Biochemist: The target is PxpB, a 5-oxoprolinase subunit from Bacillaceae: MCVEIVPLGDSAITITFGNKIDEGIHQQIHQFLHVFRLHKVVGVFECVPAYTSISIFYDPAIITYSQLEKKVVSIYKSAMETPQIESYVYRIPVYYGGETGPDLRFIAQYNNISEQEVINNHANKEYLIHMIGFVAGFPYLGGLSHKISAPRLDKPRPKIAAGSVGIGGSQTGIYPAEVPSGWRIIGITPLRLFDSENENPSLLSAGNYVTFLPVDYEEFLTIKERIAVKKYEILSYKKGASGHECY

The starting design is a 73-residue minibinder: QEYYEFTREEKESIVRLAYEASGGNAEFFFYFADMYDLLQEEPYKEIARKVFDGELTEEEIREYAAEFIRKYQ

Modelled complex:
């Protein structure tokens, strides 16, 4: 068995799948979670994936550590024998540049490429969601092209709009609220991925991917209007068959 | 160029926003704190690098996040 299982405090268990950030390890975590949730183990409250592990929180008055460990081992073996579940790629519309993407020109100049090349490089990737998705601004969207990396701002902006899309070093992400920013801001999405009262908070889950879909200003406004009346659905497509390995 | 320095009150407010955005998850807290420009001074700049490079255990990350949050409560 290629996982390590240890207690986490008095009421949780940690399952470690590897020791480095790796797409194969992430896919094992995704597969295990899928199968584990189907079993609906009585006494389990929550399963929280991380980069290389899963933490399972349980009520020790309902199920003991030893009982849960046995179920985890059994479910792990079953999950690894079950056909790999499909991942989906969600298309996040982004209006690049303009007043809401003020640093697009800087990124282009810093890397000696055109603004359109920055957009193409940012948008032509499928970014793996490493964390629990409904809360995060996609804090680890690995695989940002070296061609569009850029240093952080020397002086942060005190307030930028929710939905702003940024690059900071080798990372990219979406700002969940109106907050300060030390990253280079290259565009904005009309989606409200972090409004749990008015949006599906589980829309983007770990084990899936995002890609950015460039839209012009007219389309940005159209999508924004459709979101306001709850008539916009995020476009998605199936990620191809994927493999994973035990390390 | 010199970076902008937040007042104590500003840091307290931004830390709360980063915590809320993270849903209480320590790894998410560090990513939002970096996005919000909270981690520009040592030791937190080096701690953040270690978090992002995967050099710390989940327990260590939780402890550092808790320490940082307590500093600005």

How does it sit?

Structural biologist: Every structure and outcome here is computed, not measured. The binder's second helix supplies most of the interface, with Tyr31 against target Pro139, Tyr140 and Gln171, and Met35 against target Tyr175 and Trp183. Its N-terminal loop runs along target Asp154 to Pro156.

Biochemist: Does mutating binder aspartate 37 to alanine lose or gain affinity?

Structural biologist: It gains a great deal of predicted affinity and becomes the working design. This loop residue gives up a salt bridge with target Arg152 but still touches Pro156, while binder Asp34 gains contact with target Trp183. A small, neutral residue may let its neighbours settle better.

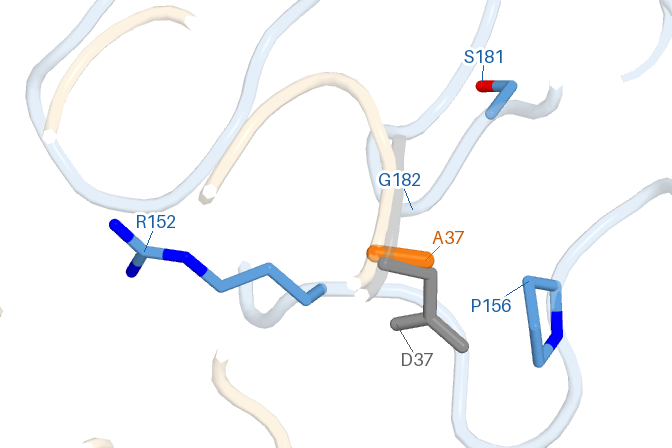
Aspartate 37 to alanine, with the old side chain gray, the new one orange, and target Arg152, Pro156 and Gly182 blue. Throughout, dashed lines are the polar contacts of just the one model drawn; the text follows the consensus of the predictions, so the two can differ.

Biochemist: Does combining glutamate 2 to aspartate, tyrosine 31 to glutamine and alanine 37 to isoleucine impair binding?

Structural biologist: Yes, predicted binding is severely impaired, and no reliable pose emerges. Losing the Tyr31 ring from target Tyr140, Gln171 and Trp183 is a plausible cause, but the mutations can't be separated.

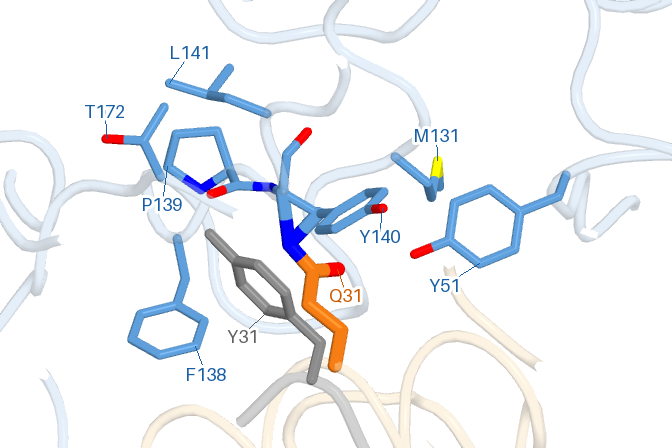
Tyrosine 31 to glutamine, with target Pro139, Tyr140 and Thr172.

Biochemist: Is binding preserved with isoleucine 14 to leucine, alanine 21 to glutamine and alanine 37 to glycine?

Structural biologist: Preserved and improved, the predictions say, so all three carry forward. In the first helix, Ala21 only grazes target Val135, whereas Gln21 hydrogen-bonds to the backbone of target Phe134, Val135 and Ala136. An amide suits such an exposed loop, though this variant doesn't isolate its effect. Leu14 keeps the contact with target Pro180, and Gly37 hardly meets the target.

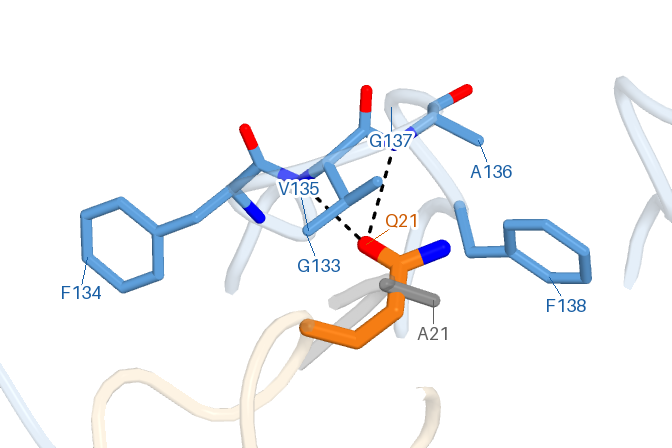
Alanine 21 to glutamine, with target Gly133 through Phe138.

Biochemist: Does binding survive glycine 23 to valine intact?

Structural biologist: No, it's predicted to weaken. Neither residue makes much target contact, but binder Gln21 loses its hydrogen bonds to target Phe134. Glycine may permit a loop shape that positions Gln21 and that branched valine resists.

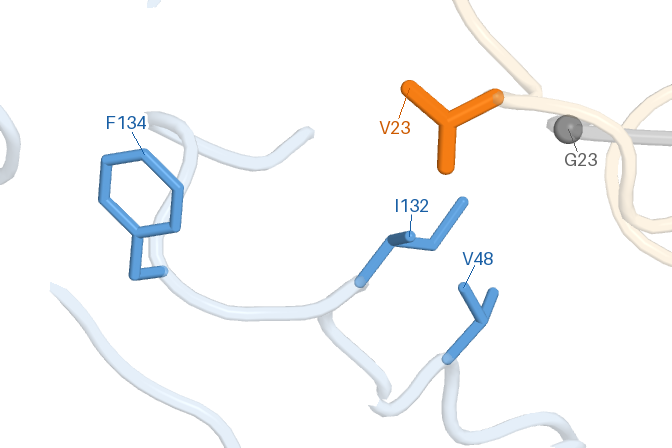
Glycine 23 to valine, with target Val48, Ile132 and Phe134.

Biochemist: Would glutamine 21 to phenylalanine tighten or loosen the grip?

Structural biologist: Loosen it, as modelled. The ring lies against target Pro176, and the hydrogen bonds to the target's Phe134 loop disappear. Hydrophobic contact apparently doesn't replace them.

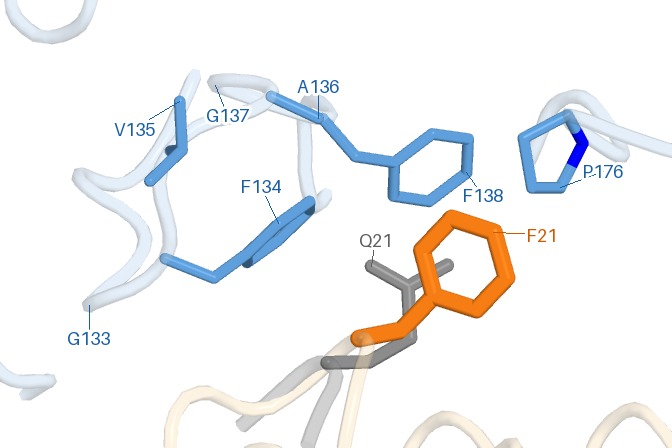
Glutamine 21 to phenylalanine, with target Phe134, Val135, Ala136 and Pro176.

Biochemist: Is binding worse or better with phenylalanine 28 to glycine?

Structural biologist: Better in the prediction, and this becomes the working design. The second helix loses a ring that rests on target Ala50, Met131 and Tyr140, while binder Asp34 gains a backbone hydrogen bond to target Trp183. Removing bulk may let the helix seat better, though the contacts don't fully explain the gain.

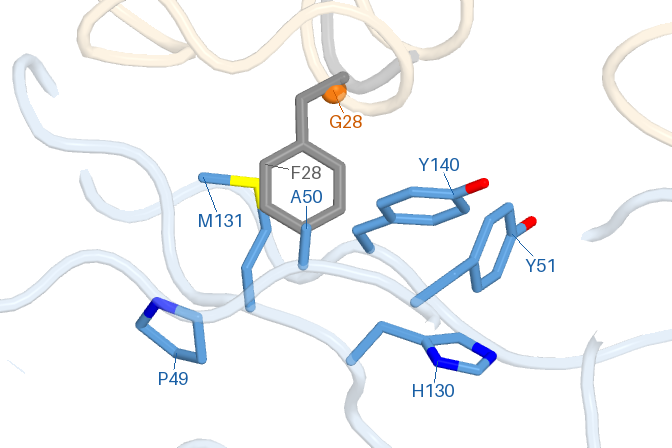
Phenylalanine 28 to glycine, with target Ala50, Met131 and Tyr140.

Biochemist: Does the phenylalanine 32 to leucine variant lose or gain affinity?

Structural biologist: It loses predicted affinity. Phe32, on the second helix, covers target Met131, Gly133 and Phe138; leucine finds no lasting contact, perhaps lacking the reach. Binder Gln21 also loses part of its hold.

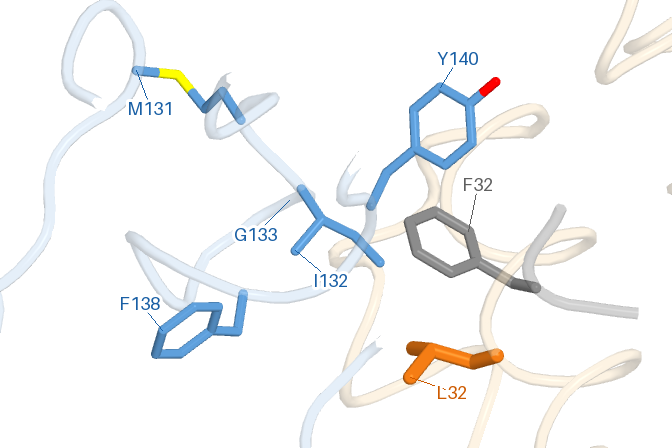
Phenylalanine 32 to leucine, with target Met131, Gly133 and Phe138.

Biochemist: Does glutamate 2 to glutamine impair binding?

Structural biologist: No, computed binding is about the same, and the working design keeps Glu2. Either residue only skims target Pro156 and Pro158, so the charge seems unimportant.

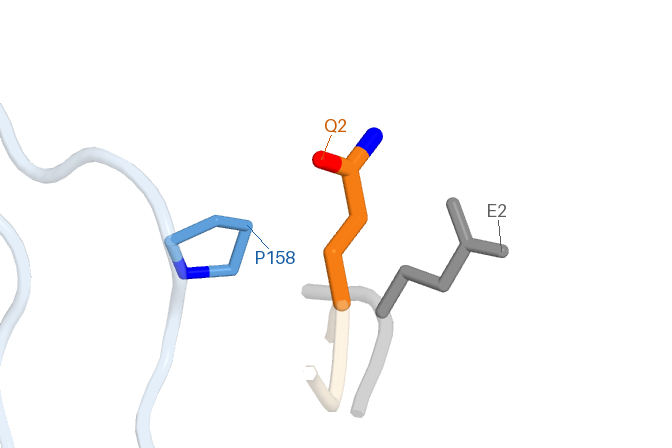
Glutamate 2 to glutamine, with target Pro158.

Biochemist: Is binding preserved with tyrosine 4 to serine, glutamate 27 to lysine and tyrosine 31 to phenylalanine?

Structural biologist: No, it's expected to drop. Ser4 lacks Tyr4's backbone hydrogen bond with target Pro156, and Lys27 loses the contact with target Tyr51. Phe31 keeps the ring packing but, without a hydroxyl, loses the hydrogen bonds to the backbone of target Pro139 and Thr172. Any of these could contribute.

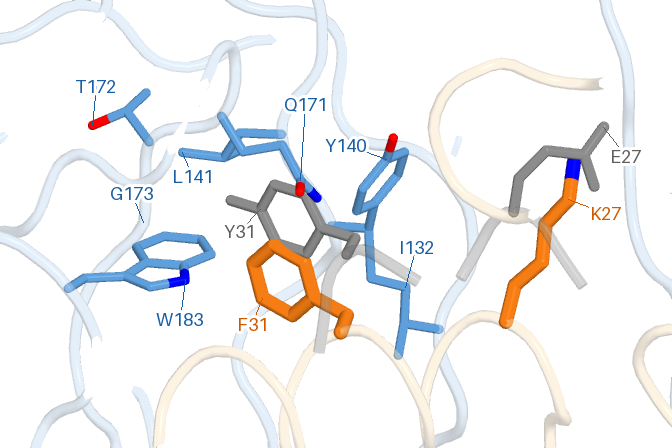
Tyrosine 31 to phenylalanine and glutamate 27 to lysine, with target Tyr140, Gln171, Thr172 and Trp183.

Biochemist: Does binding survive glutamate 5 to glutamine, glutamate 27 to aspartate and phenylalanine 32 to tyrosine intact?

Structural biologist: No, modelled binding weakens. Gln5 loses the salt bridge with target Lys155, although Asp27 adds a hydrogen bond to target Tyr51's backbone. Tyr32 keeps target Phe138 but trades Met131 and Gly133 for Pro176, perhaps to accommodate its hydroxyl. No single mutation can be blamed.

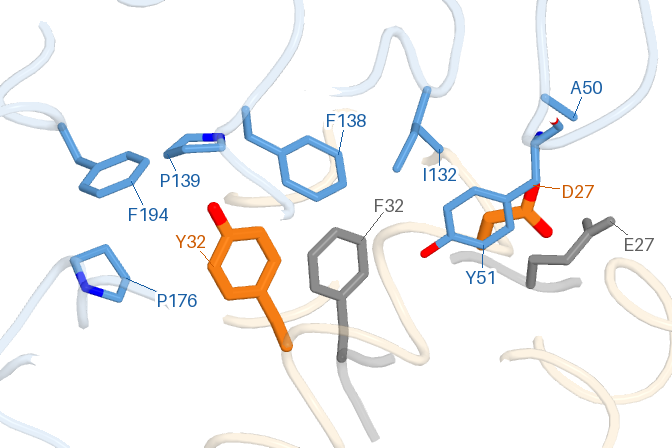
Phenylalanine 32 to tyrosine and glutamate 27 to aspartate, with target Tyr51, Phe138 and Pro176.

Biochemist: Would glutamine 1 to isoleucine tighten or loosen the grip?

Structural biologist: Loosen it sharply, by prediction. Gln1 lies against target Arg157 and hydrogen-bonds to it, which isoleucine's side chain cannot do. The variant can't be placed with confidence, however, and that contact hardly explains so large an effect.

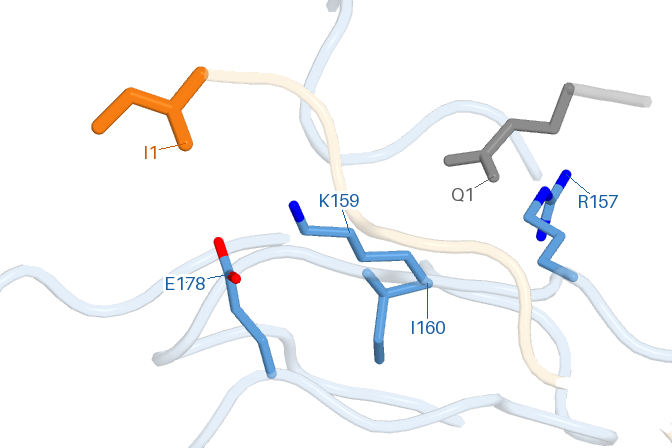
Glutamine 1 to isoleucine, laid onto the earlier design's pose, with target Arg157, Lys159 and Glu178.

Biochemist: Is binding worse or better with phenylalanine 6 to arginine, phenylalanine 32 to isoleucine and methionine 35 to isoleucine?

Structural biologist: Far worse, as computed. Arg6 loses target Pro180, Ile32 leaves the Phe32 site for target Tyr140, and Ile35 loses target Gly173 and the hydrogen bond to Tyr175. Several hydrophobic fits change at once, so the cost may be shared.

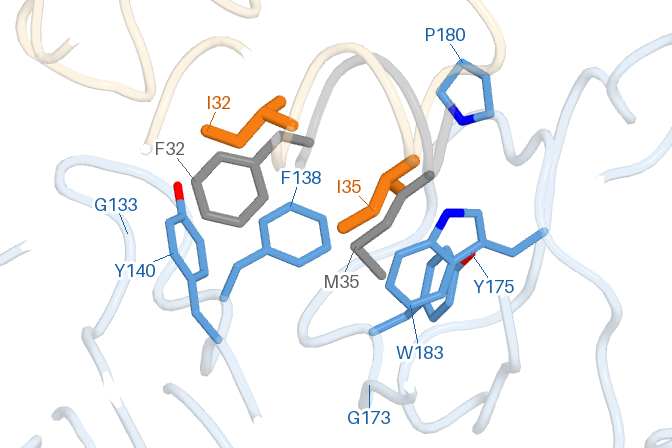
Methionine 35 to isoleucine and phenylalanine 32 to isoleucine, with target Phe138, Tyr140, Gly173 and Tyr175.

Biochemist: Does methionine 35 to tryptophan lose or gain affinity?

Structural biologist: Predicted affinity falls steeply. Tryptophan keeps methionine's partners and adds target Pro139, Tyr140 and Ile174, but binder Tyr31 loses its hydrogen bonds to the target backbone. The bulky ring probably crowds its neighbour, so more contact needn't mean a better fit.

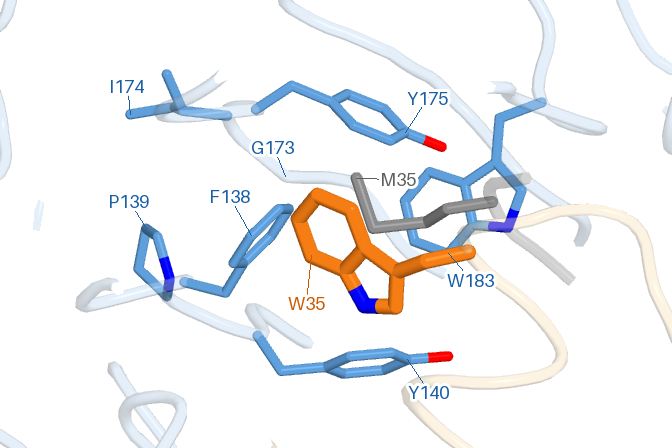
Methionine 35 to tryptophan, with target Phe138, Pro139, Tyr140, Tyr175 and Trp183.

Biochemist: Does glutamine 21 to alanine impair binding?

Structural biologist: Yes, predicted binding is impaired. Alanine loses the hydrogen bonds to the target's Phe134 loop and only brushes target Ile132 and Pro176. This reversal isolates Gln21, supporting a contribution of its own.

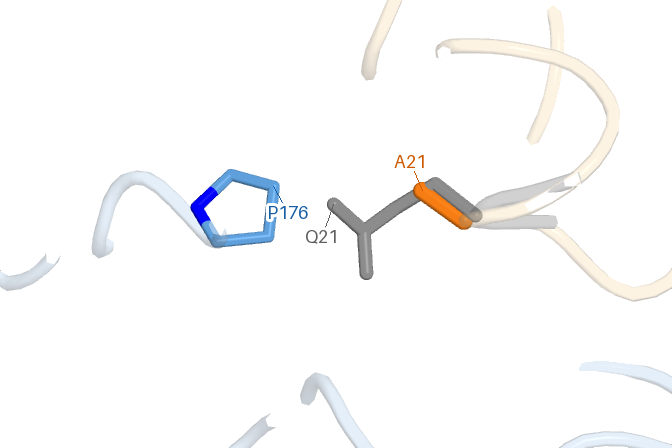
Glutamine 21 to alanine, with the old binder laid onto the new pose and target Pro176 shown.

Biochemist: Is binding preserved with tyrosine 36 to phenylalanine?

Structural biologist: Yes, essentially preserved in the prediction, and Tyr36 stays. Both rings reach from the second helix to target Phe138 and Val179, so the hydroxyl looks dispensable.

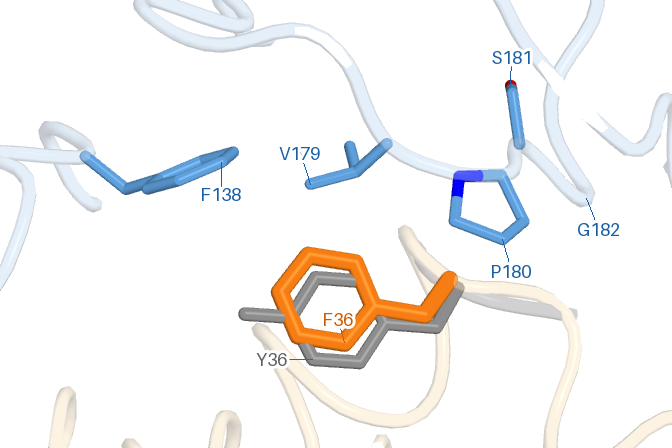
Tyrosine 36 to phenylalanine, with target Phe138 and Val179.

Biochemist: Which design comes out best overall?

Structural biologist: The one carrying Leu14, Gln21, Gly28 and Gly37, predicted to bind far better than the start: QEYYEFTREEKESLVRLAYEQSGGNAEGFFYFADMYGLLQEEPYKEIARKVFDGELTEEEIREYAAEFIRKYQ

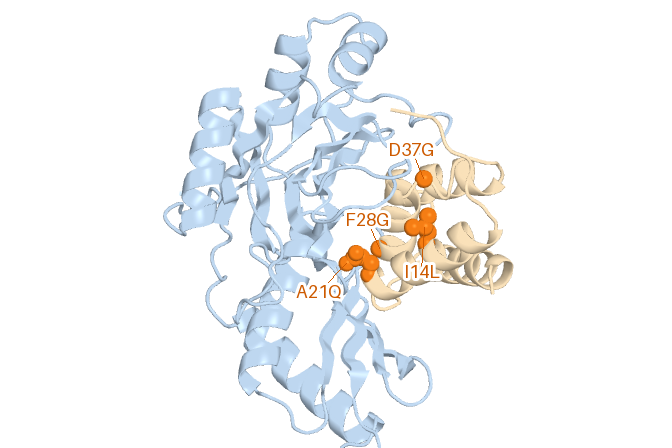
The final complex, with the target pale blue, the binder pale orange and side chains that differ from the start as orange spheres.

Biochemist: So what does this target want from a binder?

Structural biologist: The predictions favor a second helix fitted to the target's aromatic surface around Phe138, Tyr140, Tyr175 and Trp183. On the binder, that means tyrosine at 31 for packing and hydrogen bonds, phenylalanine at 32, flexible methionine at 35, and either tyrosine or phenylalanine at 36. They also favor glutamine at 21 against the target's loop backbone, glutamine at 1 beside target Arg157, and small residues at binder positions 23, 28 and 37.

They disfavor hydrophobic replacements for those glutamines, leucine at 32, tryptophan at 35, phenylalanine at 28 and aspartate at 37. Extra packing or a salt bridge seems worthwhile only when the neighbouring residues can still fit.